# Side-chain replacements in a nanobody against Pcc1

The target was transcription factor Pcc1 from Sordariomycetes.

Target sequence: MASTEVSFPCSISLSIPFPTPRLANVALKAISVDPELSPLVHRSMRTDGPALLVDYKATTNRMLRVATNSFMASLKLTTEVMEKMDADVLEAGVQDKQV

Starting nanobody, numbered sequentially along its chain: QVQLQESGGGLVQAGGSLRLSCAASGRTYSILIMGWYRQAPGKEREFVATITWDGNTLYADSVKGRFTISRDNAKNTVYLQMNSLKPEDTAVYYCAATNEYTGSRSWYSASLYPYWGQGTQVTVSS

Backbone model:
């Protein structure tokens, strides 16, 4: 097929809870600095109160998995930095700080 | 909610300049992308310029080199400096904002922006 329209049939939606709406927004801004530069993947991020909402659409499940794994790595790094700079717990489901 | 209030519109001669301002109030910490659209009578609303919270910009081809968008995050205000104005720039200029961050291909789409101002009239006379 010489002229193929790019279709994005694979998708995933993530909702990451934060202790406050402000922290969710800080995390969004920190993660958005890392580019999602593949034309085969589309990312959209927003906050809804204390939740960071992330939607991925991709051409294949493989590209979706690559993008999702990259996002989780960025999220982990961002939350570690935020936790070290702030006494508050950065993730709503994480109740233990490492001793 | 976010409220947007435009100012700075008016009547100006061709070749002149105007500076538009758009002040945001309410839950402004969540605003990621702000921009300007315009609508001339009998025409569809058209993208003019947009700016992200960290300063990345996009311009319509029709205004590149003449218009400059800028942002003051401390004041939650976006500005549009319009130089070398032409009669075809005559329109109502709308400020728009979104709490959604996505790739730059989507910044020119009006559907990205849930928040809009009331508009300010810019009239460029010959």
């Amino acid at each position: 097929m010489a002229s193929t329209e790019v279709s994005f049939p694979c998708s995933i939606s993530l909702s990451i809870p934060f202790p406050t709406p402000r922290l969710a927004n800080v995390a969004l801004k920190a993660i958005s600095v890392d580019p999602e530069l593949s034309p085969l993947v589309h990312r959209s991020m927003r906050t809804d109160g204390p939740a960071l909402l992330v939607d991925y659409k991709a051409t294949t499940n493989r590209m979706l998995r690559v993008a999702t794994n990259s996002f989780m790595a960025s999220l982990k790094l961002t939350t570690e930095v935020m936790e070290k700079m702030d006494a508050d717990v950065l993730e709503a489901g994480v109740q233990d700080k490492q001793v | 909610q976010v409220q947007l209030q435009e100012s700075g519109g008016g009547l100006v001669q061709a070749g002149g300049s105007l500076r538009l301002s758009c002040a945001a109030s309410g839950r402004t910490y969540s605003i990621l992308i702000m921009g300007w659209y315009r609508q001339a009578p009998g025409k569809e609303r058209e993208f003019v310029a947009t700016i992200t919270w960290d300063g990345n910009t996009l311009y319509a081809d029709s205004v590149k080199g003449r218009f400059t968008i800028s942002r003051d995050n401390a004041k939650n205000t976006v500005y549009l400096q319009m130089n070398s104005l032409k009669p075809e720039d005559t329109a109502v200029y709308y400020c728009a904002a979104t709490n959604e961050y996505t790739g730059s291909r989507s910044w020119y789409s009006a559907s990205l922006y849930p928040y809009w101002g009331q508009g300010t009239q810019v009239t460029v006379s010959s």

Binding was never measured; every structure and outcome described here was a computational prediction.

## Contacts with the target's helix and strand

Trial 1 combined W53→F and E100→Y in the binder. W53, in CDR2, had rested against target K29, while E100, in CDR3, had hydrogen-bonded to target S44 and touched target R46. The prediction for the pair: a far worse binder than the start, which remained the running best. The variant could not be placed reliably on the target, and neither replacement could be blamed individually.

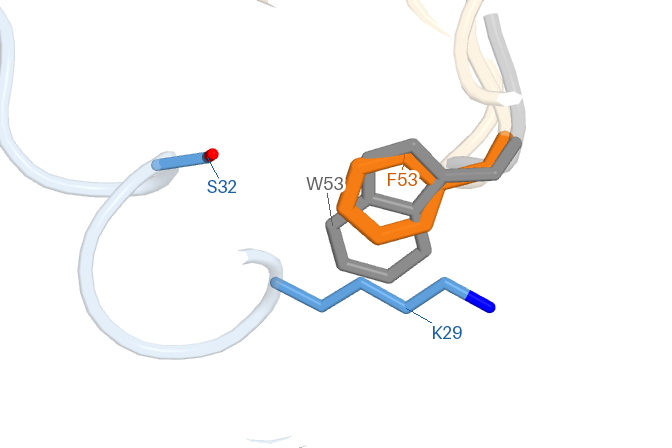
W53→F beside target K29 and S32, with the old side chain gray, the new one orange and target residues blue. These views use one predicted model apiece and draw its polar contacts as dashes; the text follows the consensus of the predictions, so the two can differ.

Trial 2 made N99→W in CDR3, where the asparagine had hydrogen-bonded to the backbone of target T47. The replacement sharply weakened predicted affinity, and no dependable complex emerged. A bulky indole probably could not reproduce the small amide's approach to the backbone.

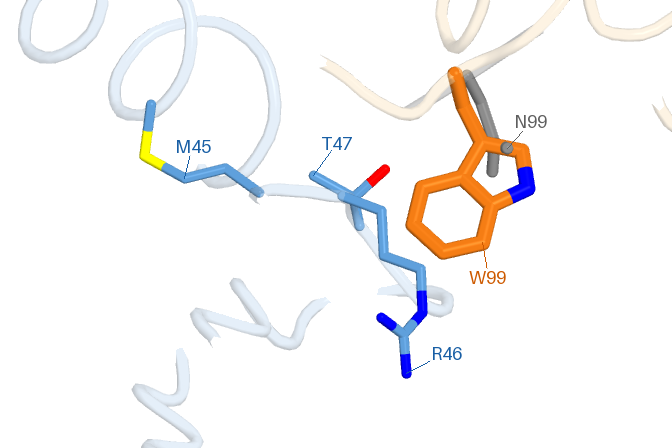
N99→W laid onto the earlier design's pose, with target M45, R46 and T47.

Trial 3 paired Y29→H in CDR1 with S106→I in CDR3. Binder Y29 had lain against P21 and N25 of the target helix; binder S106 had no consistent partner. The pair was likely a large setback. With the variant's position uncertain, the contacts offered no explanation.

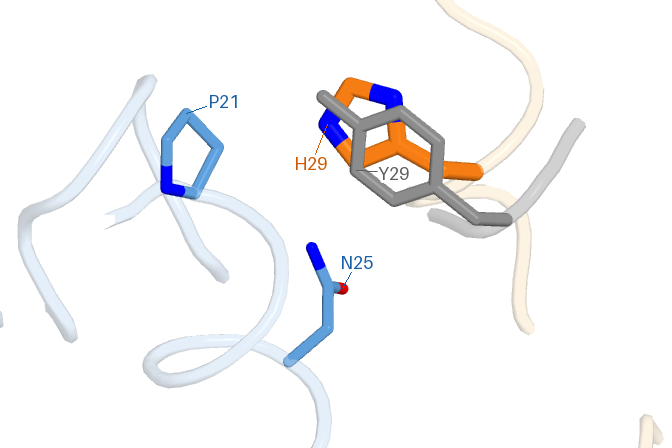
Y29→H beside target P21 and N25.

Trial 4 made E100→W alone, replacing the glutamate that met target S44 and R46. Computed binding showed a heavy loss relative to the running best, with no well-defined binding mode. Losing a carboxylate that could accept the serine's hydrogen bond and complement the nearby arginine was a plausible cause.

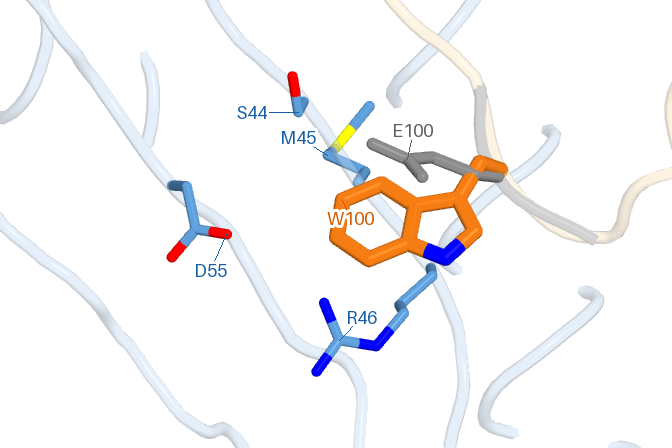
E100→W with target S44, M45, R46 and D55.

Trial 5 made W53→H, changing the CDR2 ring that lay against target K29. By the model's reckoning, this variant was a stronger binder than the running best, and it was carried forward. H53 kept the lysine contact and added a hydrogen bond to target S32, suggesting that a smaller, polar ring suited this helix face. Elsewhere, binder Y29 gained a backbone hydrogen bond to target K29, binder D54 met target V33, and binder E100 settled against target S44, although binder T102 lost its bond to the backbone of target R43.

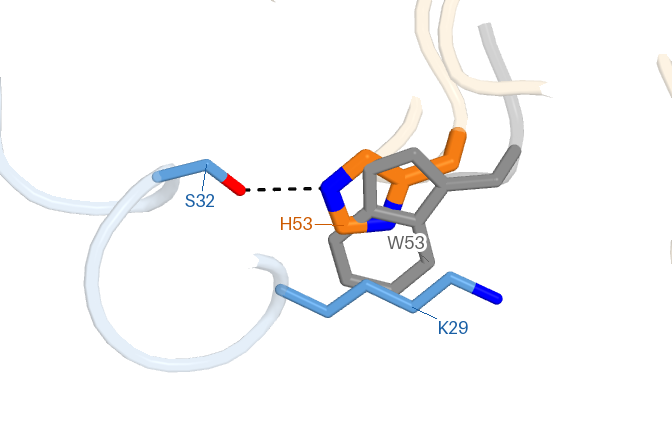
W53→H beside target K29 and S32.

Trial 6 made N99→D at a binder residue that now only grazed target M45 and R46. According to the prediction, the variant bound far worse than the running best. No trustworthy complex was obtained, and such faint contacts did not explain the loss. Since both aspartate and tryptophan fared poorly, the asparagine may have helped shape CDR3.

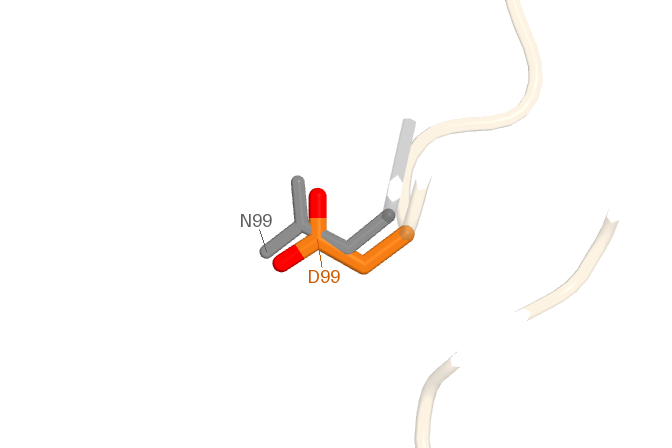
N99→D in the binder, with no target residue near enough to be drawn.

## CDR2 and CDR3 around the target's loop and strand

Trial 7 made R105→G, removing a CDR3 side chain that had no lasting contact with the target. The modelled result: essentially no change in binding, so the running best stood. Glycine found no steady partner either, suggesting that the arginine had contributed little.

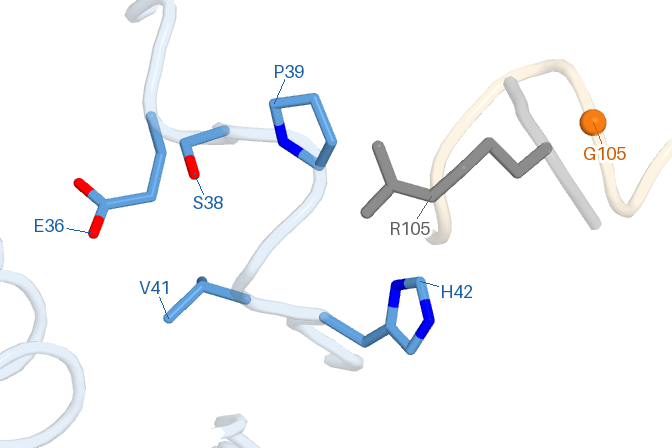
R105→G with target E36, S38, P39, V41 and H42.

Trial 8 made E100→L, where the glutamate had both pressed against and hydrogen-bonded to target S44. This greatly weakened expected affinity and left the binder's placement unresolved. Leucine is close to glutamate in size, so this loss, together with that for tryptophan, pointed to missing polar chemistry more than to crowding.

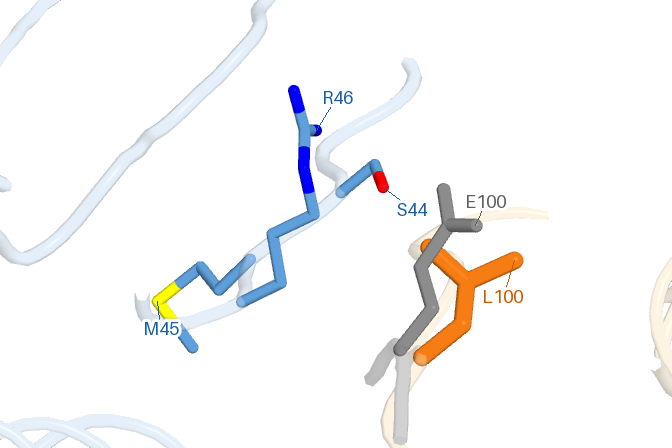
E100→L laid onto the earlier design's pose, with target S44, M45 and R46.

Trial 9 combined N56→R in CDR2 with R105→S in CDR3; neither original residue had engaged the target consistently. The pair was likely an improvement, and it became the running best. R56 hydrogen-bonded to the backbone of target S32 and V33 and leaned on target P35. Binder S105 had no regular contact, and binder G103 lost a backbone hydrogen bond to target E36. Arginine's long reach and hydrogen-bond donors plausibly suited the exposed carbonyls at the helix end, although neither replacement was tested alone.

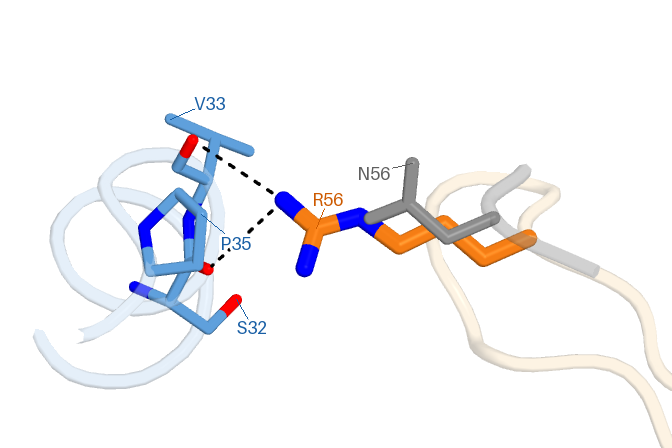
N56→R beside target S32, V33 and P35.

Trial 10 made G103→N, at a CDR3 glycine that had only brushed target H42 and R43. Modelled binding showed a gain over the running best, and the replacement was kept. N103 lay against target E36 and H42 and hydrogen-bonded to the backbone of target V41 and R43. Its amide apparently filled a polar space between the target's loop and strand. In addition, binder R56 bonded to the backbone of target D34, binder T102 met target H42, and binder S104 gained a backbone hydrogen bond to target E36.

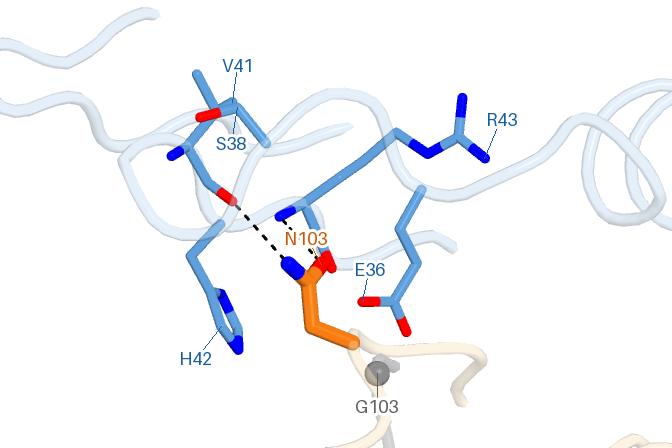
G103→N among target E36, S38, V41, H42 and R43.

## CDR1 against the helix

Trial 11 made L32→F, where the binder's leucine had nestled against target L28 and K29. By the model's reckoning, the variant was a weaker binder than the running best. F32 touched the same residues, but binder Y29 lost its backbone hydrogen bond to target K29. The larger, rigid ring may have nudged CDR1 out of position.

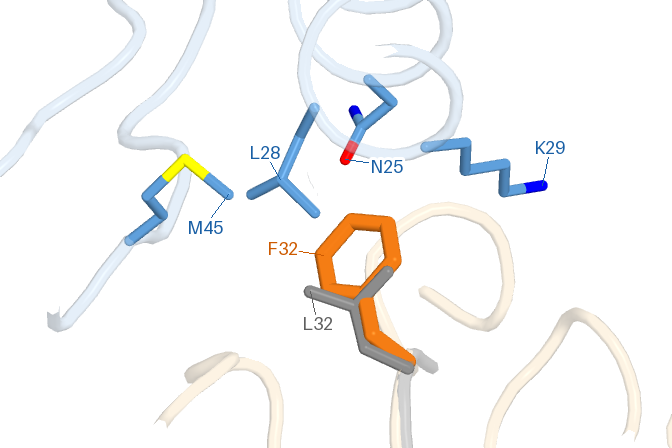
L32→F with target N25, L28, K29 and M45.

Trial 12 made Y29→R. The binder's tyrosine had rested on target N25 and hydrogen-bonded through its backbone to target K29. According to the prediction, the variant bound about as well as the running best, which was retained. R29 preserved the backbone bond but gave up the contact with target N25, suggesting that the aromatic ring was dispensable.

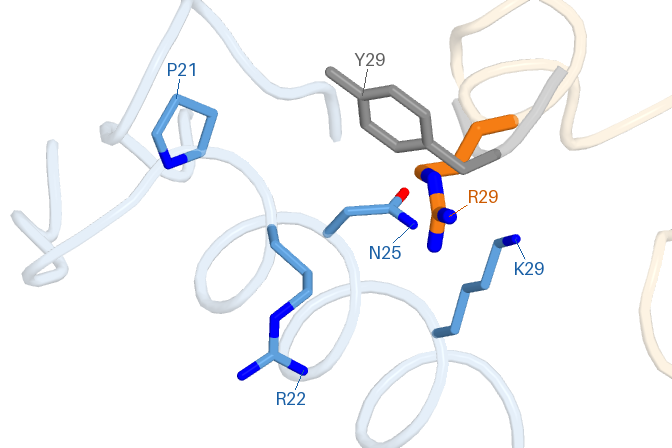
Y29→R with target P21, R22, N25 and K29.

## The strand edge and its flanking contacts

Trial 13 made Y101→V in CDR3. The tyrosine had touched target S32 and formed a backbone-to-backbone hydrogen bond with target M45. The predicted verdict: a worse binder. V101 kept that bond and contacted target L28, S32 and M45, but binder R56 lost its bonds to the backbone of target V33 and D34. The shorter, branched side chain may have changed how the nanobody sat, gaining local contact at CDR2's expense.

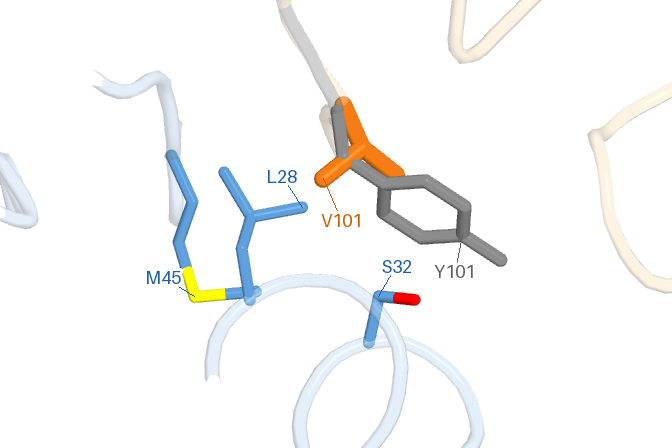
Y101→V beside target L28, S32 and M45.

Trial 14 combined S30→G with Y101→R. Binder S30 had scarcely reached target N25, whereas binder Y101 had linked target S32 and M45. Together the replacements severely weakened predicted affinity, and no reliable arrangement was found. A charge near the nonpolar target L28 and M45 could have been costly, as could a more flexible CDR1, but the effects were not separated.

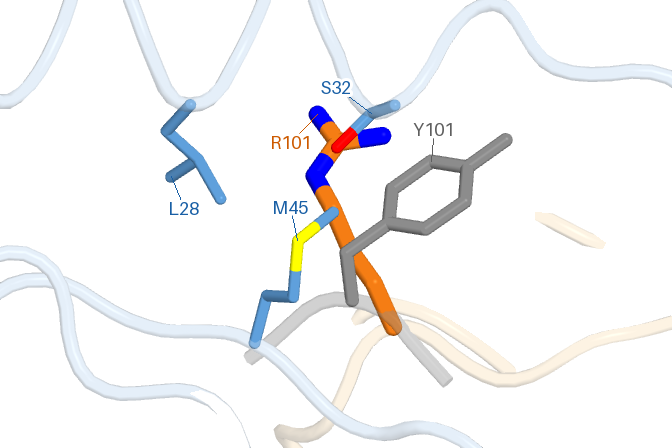
Y101→R beside target L28, S32 and M45.

Trial 15 made N103→E, replacing the amide that touched target E36 and H42 and bonded to the backbone of target V41 and R43. It was likely a setback. E103 kept most of these contacts and also leaned on target R43, but the bond to target V41 disappeared, as did binder T102's contact with target H42. Glutamate lacks the amide's hydrogen-bond donor and may also have been repelled by target E36.

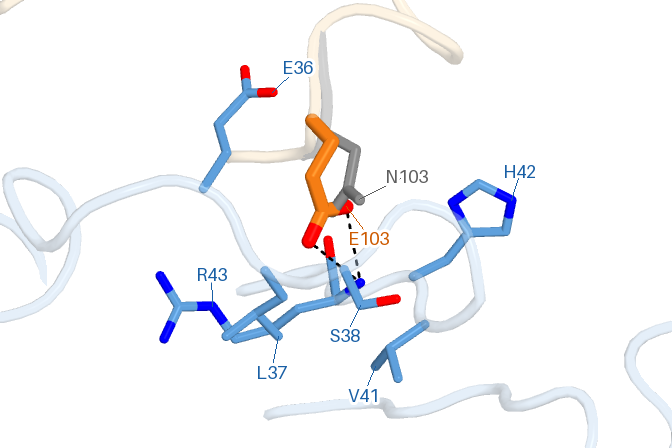
N103→E among target E36, V41, H42 and R43.

Trial 16 paired E100→Y with T102→Q. Binder E100 had hydrogen-bonded to target S44, and binder T102 had sat against target H42 and S44. Computed binding showed a large loss relative to the running best, without a credible docked structure. This matched every other removal of the glutamate, so the effect of glutamine remained unknown.

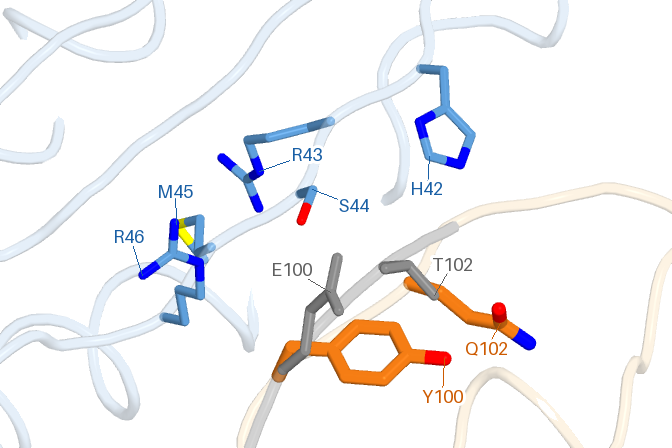
E100→Y and T102→Q laid onto the earlier design's pose, along target H42 to R46.

Trial 17 combined Y29→D with S104→F. Binder Y29 had contacted target N25 and K29, while binder S104 had hydrogen-bonded to target E36 through both backbone and side chain. By the model's reckoning, the variant was a far weaker binder than the running best. D29 only skimmed target K29, and F104 had no stable contact. Both sites lost hydrogen bonds, so either could have driven the decline.

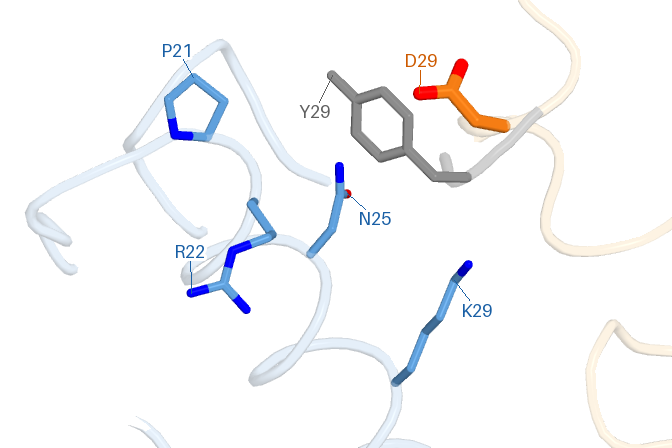
Y29→D with target P21, R22, N25 and K29.

## The interface as a whole

The overall best was the design from trial 10, carrying W53→H, N56→R, G103→N and R105→S. It was predicted to bind far better than the start.

Its sequence: QVQLQESGGGLVQAGGSLRLSCAASGRTYSILIMGWYRQAPGKEREFVATITHDGRTLYADSVKGRFTISRDNAKNTVYLQMNSLKPEDTAVYYCAATNEYTNSSSWYSASLYPYWGQGTQVTVSS

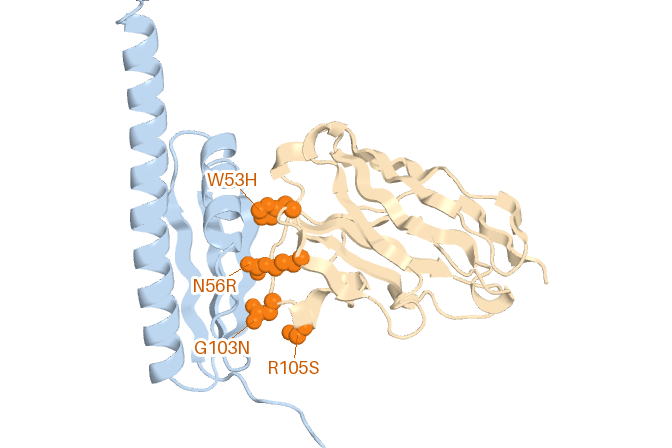
The whole final complex, with the target pale blue, the binder pale orange and side chains that differ from the start as orange spheres.

Along the target helix, the predictions favored leucine over phenylalanine at binder position 32, against target L28 and K29, and a compact polar ring, H53, reaching target S32. At the helix end, the favored design used a long donor, R56, to engage the backbone of target S32 to D34, with binder D54 resting on target V33.

Along the target's strand and loop, they favored glutamate at binder position 100 for target S44, tyrosine at 101 with its backbone paired to target M45, and a neutral amide at 103 for the backbone of target V41 and R43. Binder N99 was best left alone. The small hydroxyl-bearing T102, S104 and S106 of the binder also met the target, though none was varied singly.

Binder position 105 was tolerant, and position 29 accepted arginine. The predictions argued against hydrophobic or aromatic residues at binder position 100, acids at 99 or 103, and replacements at 32 or 101 that kept local contact while costing hydrogen bonds elsewhere.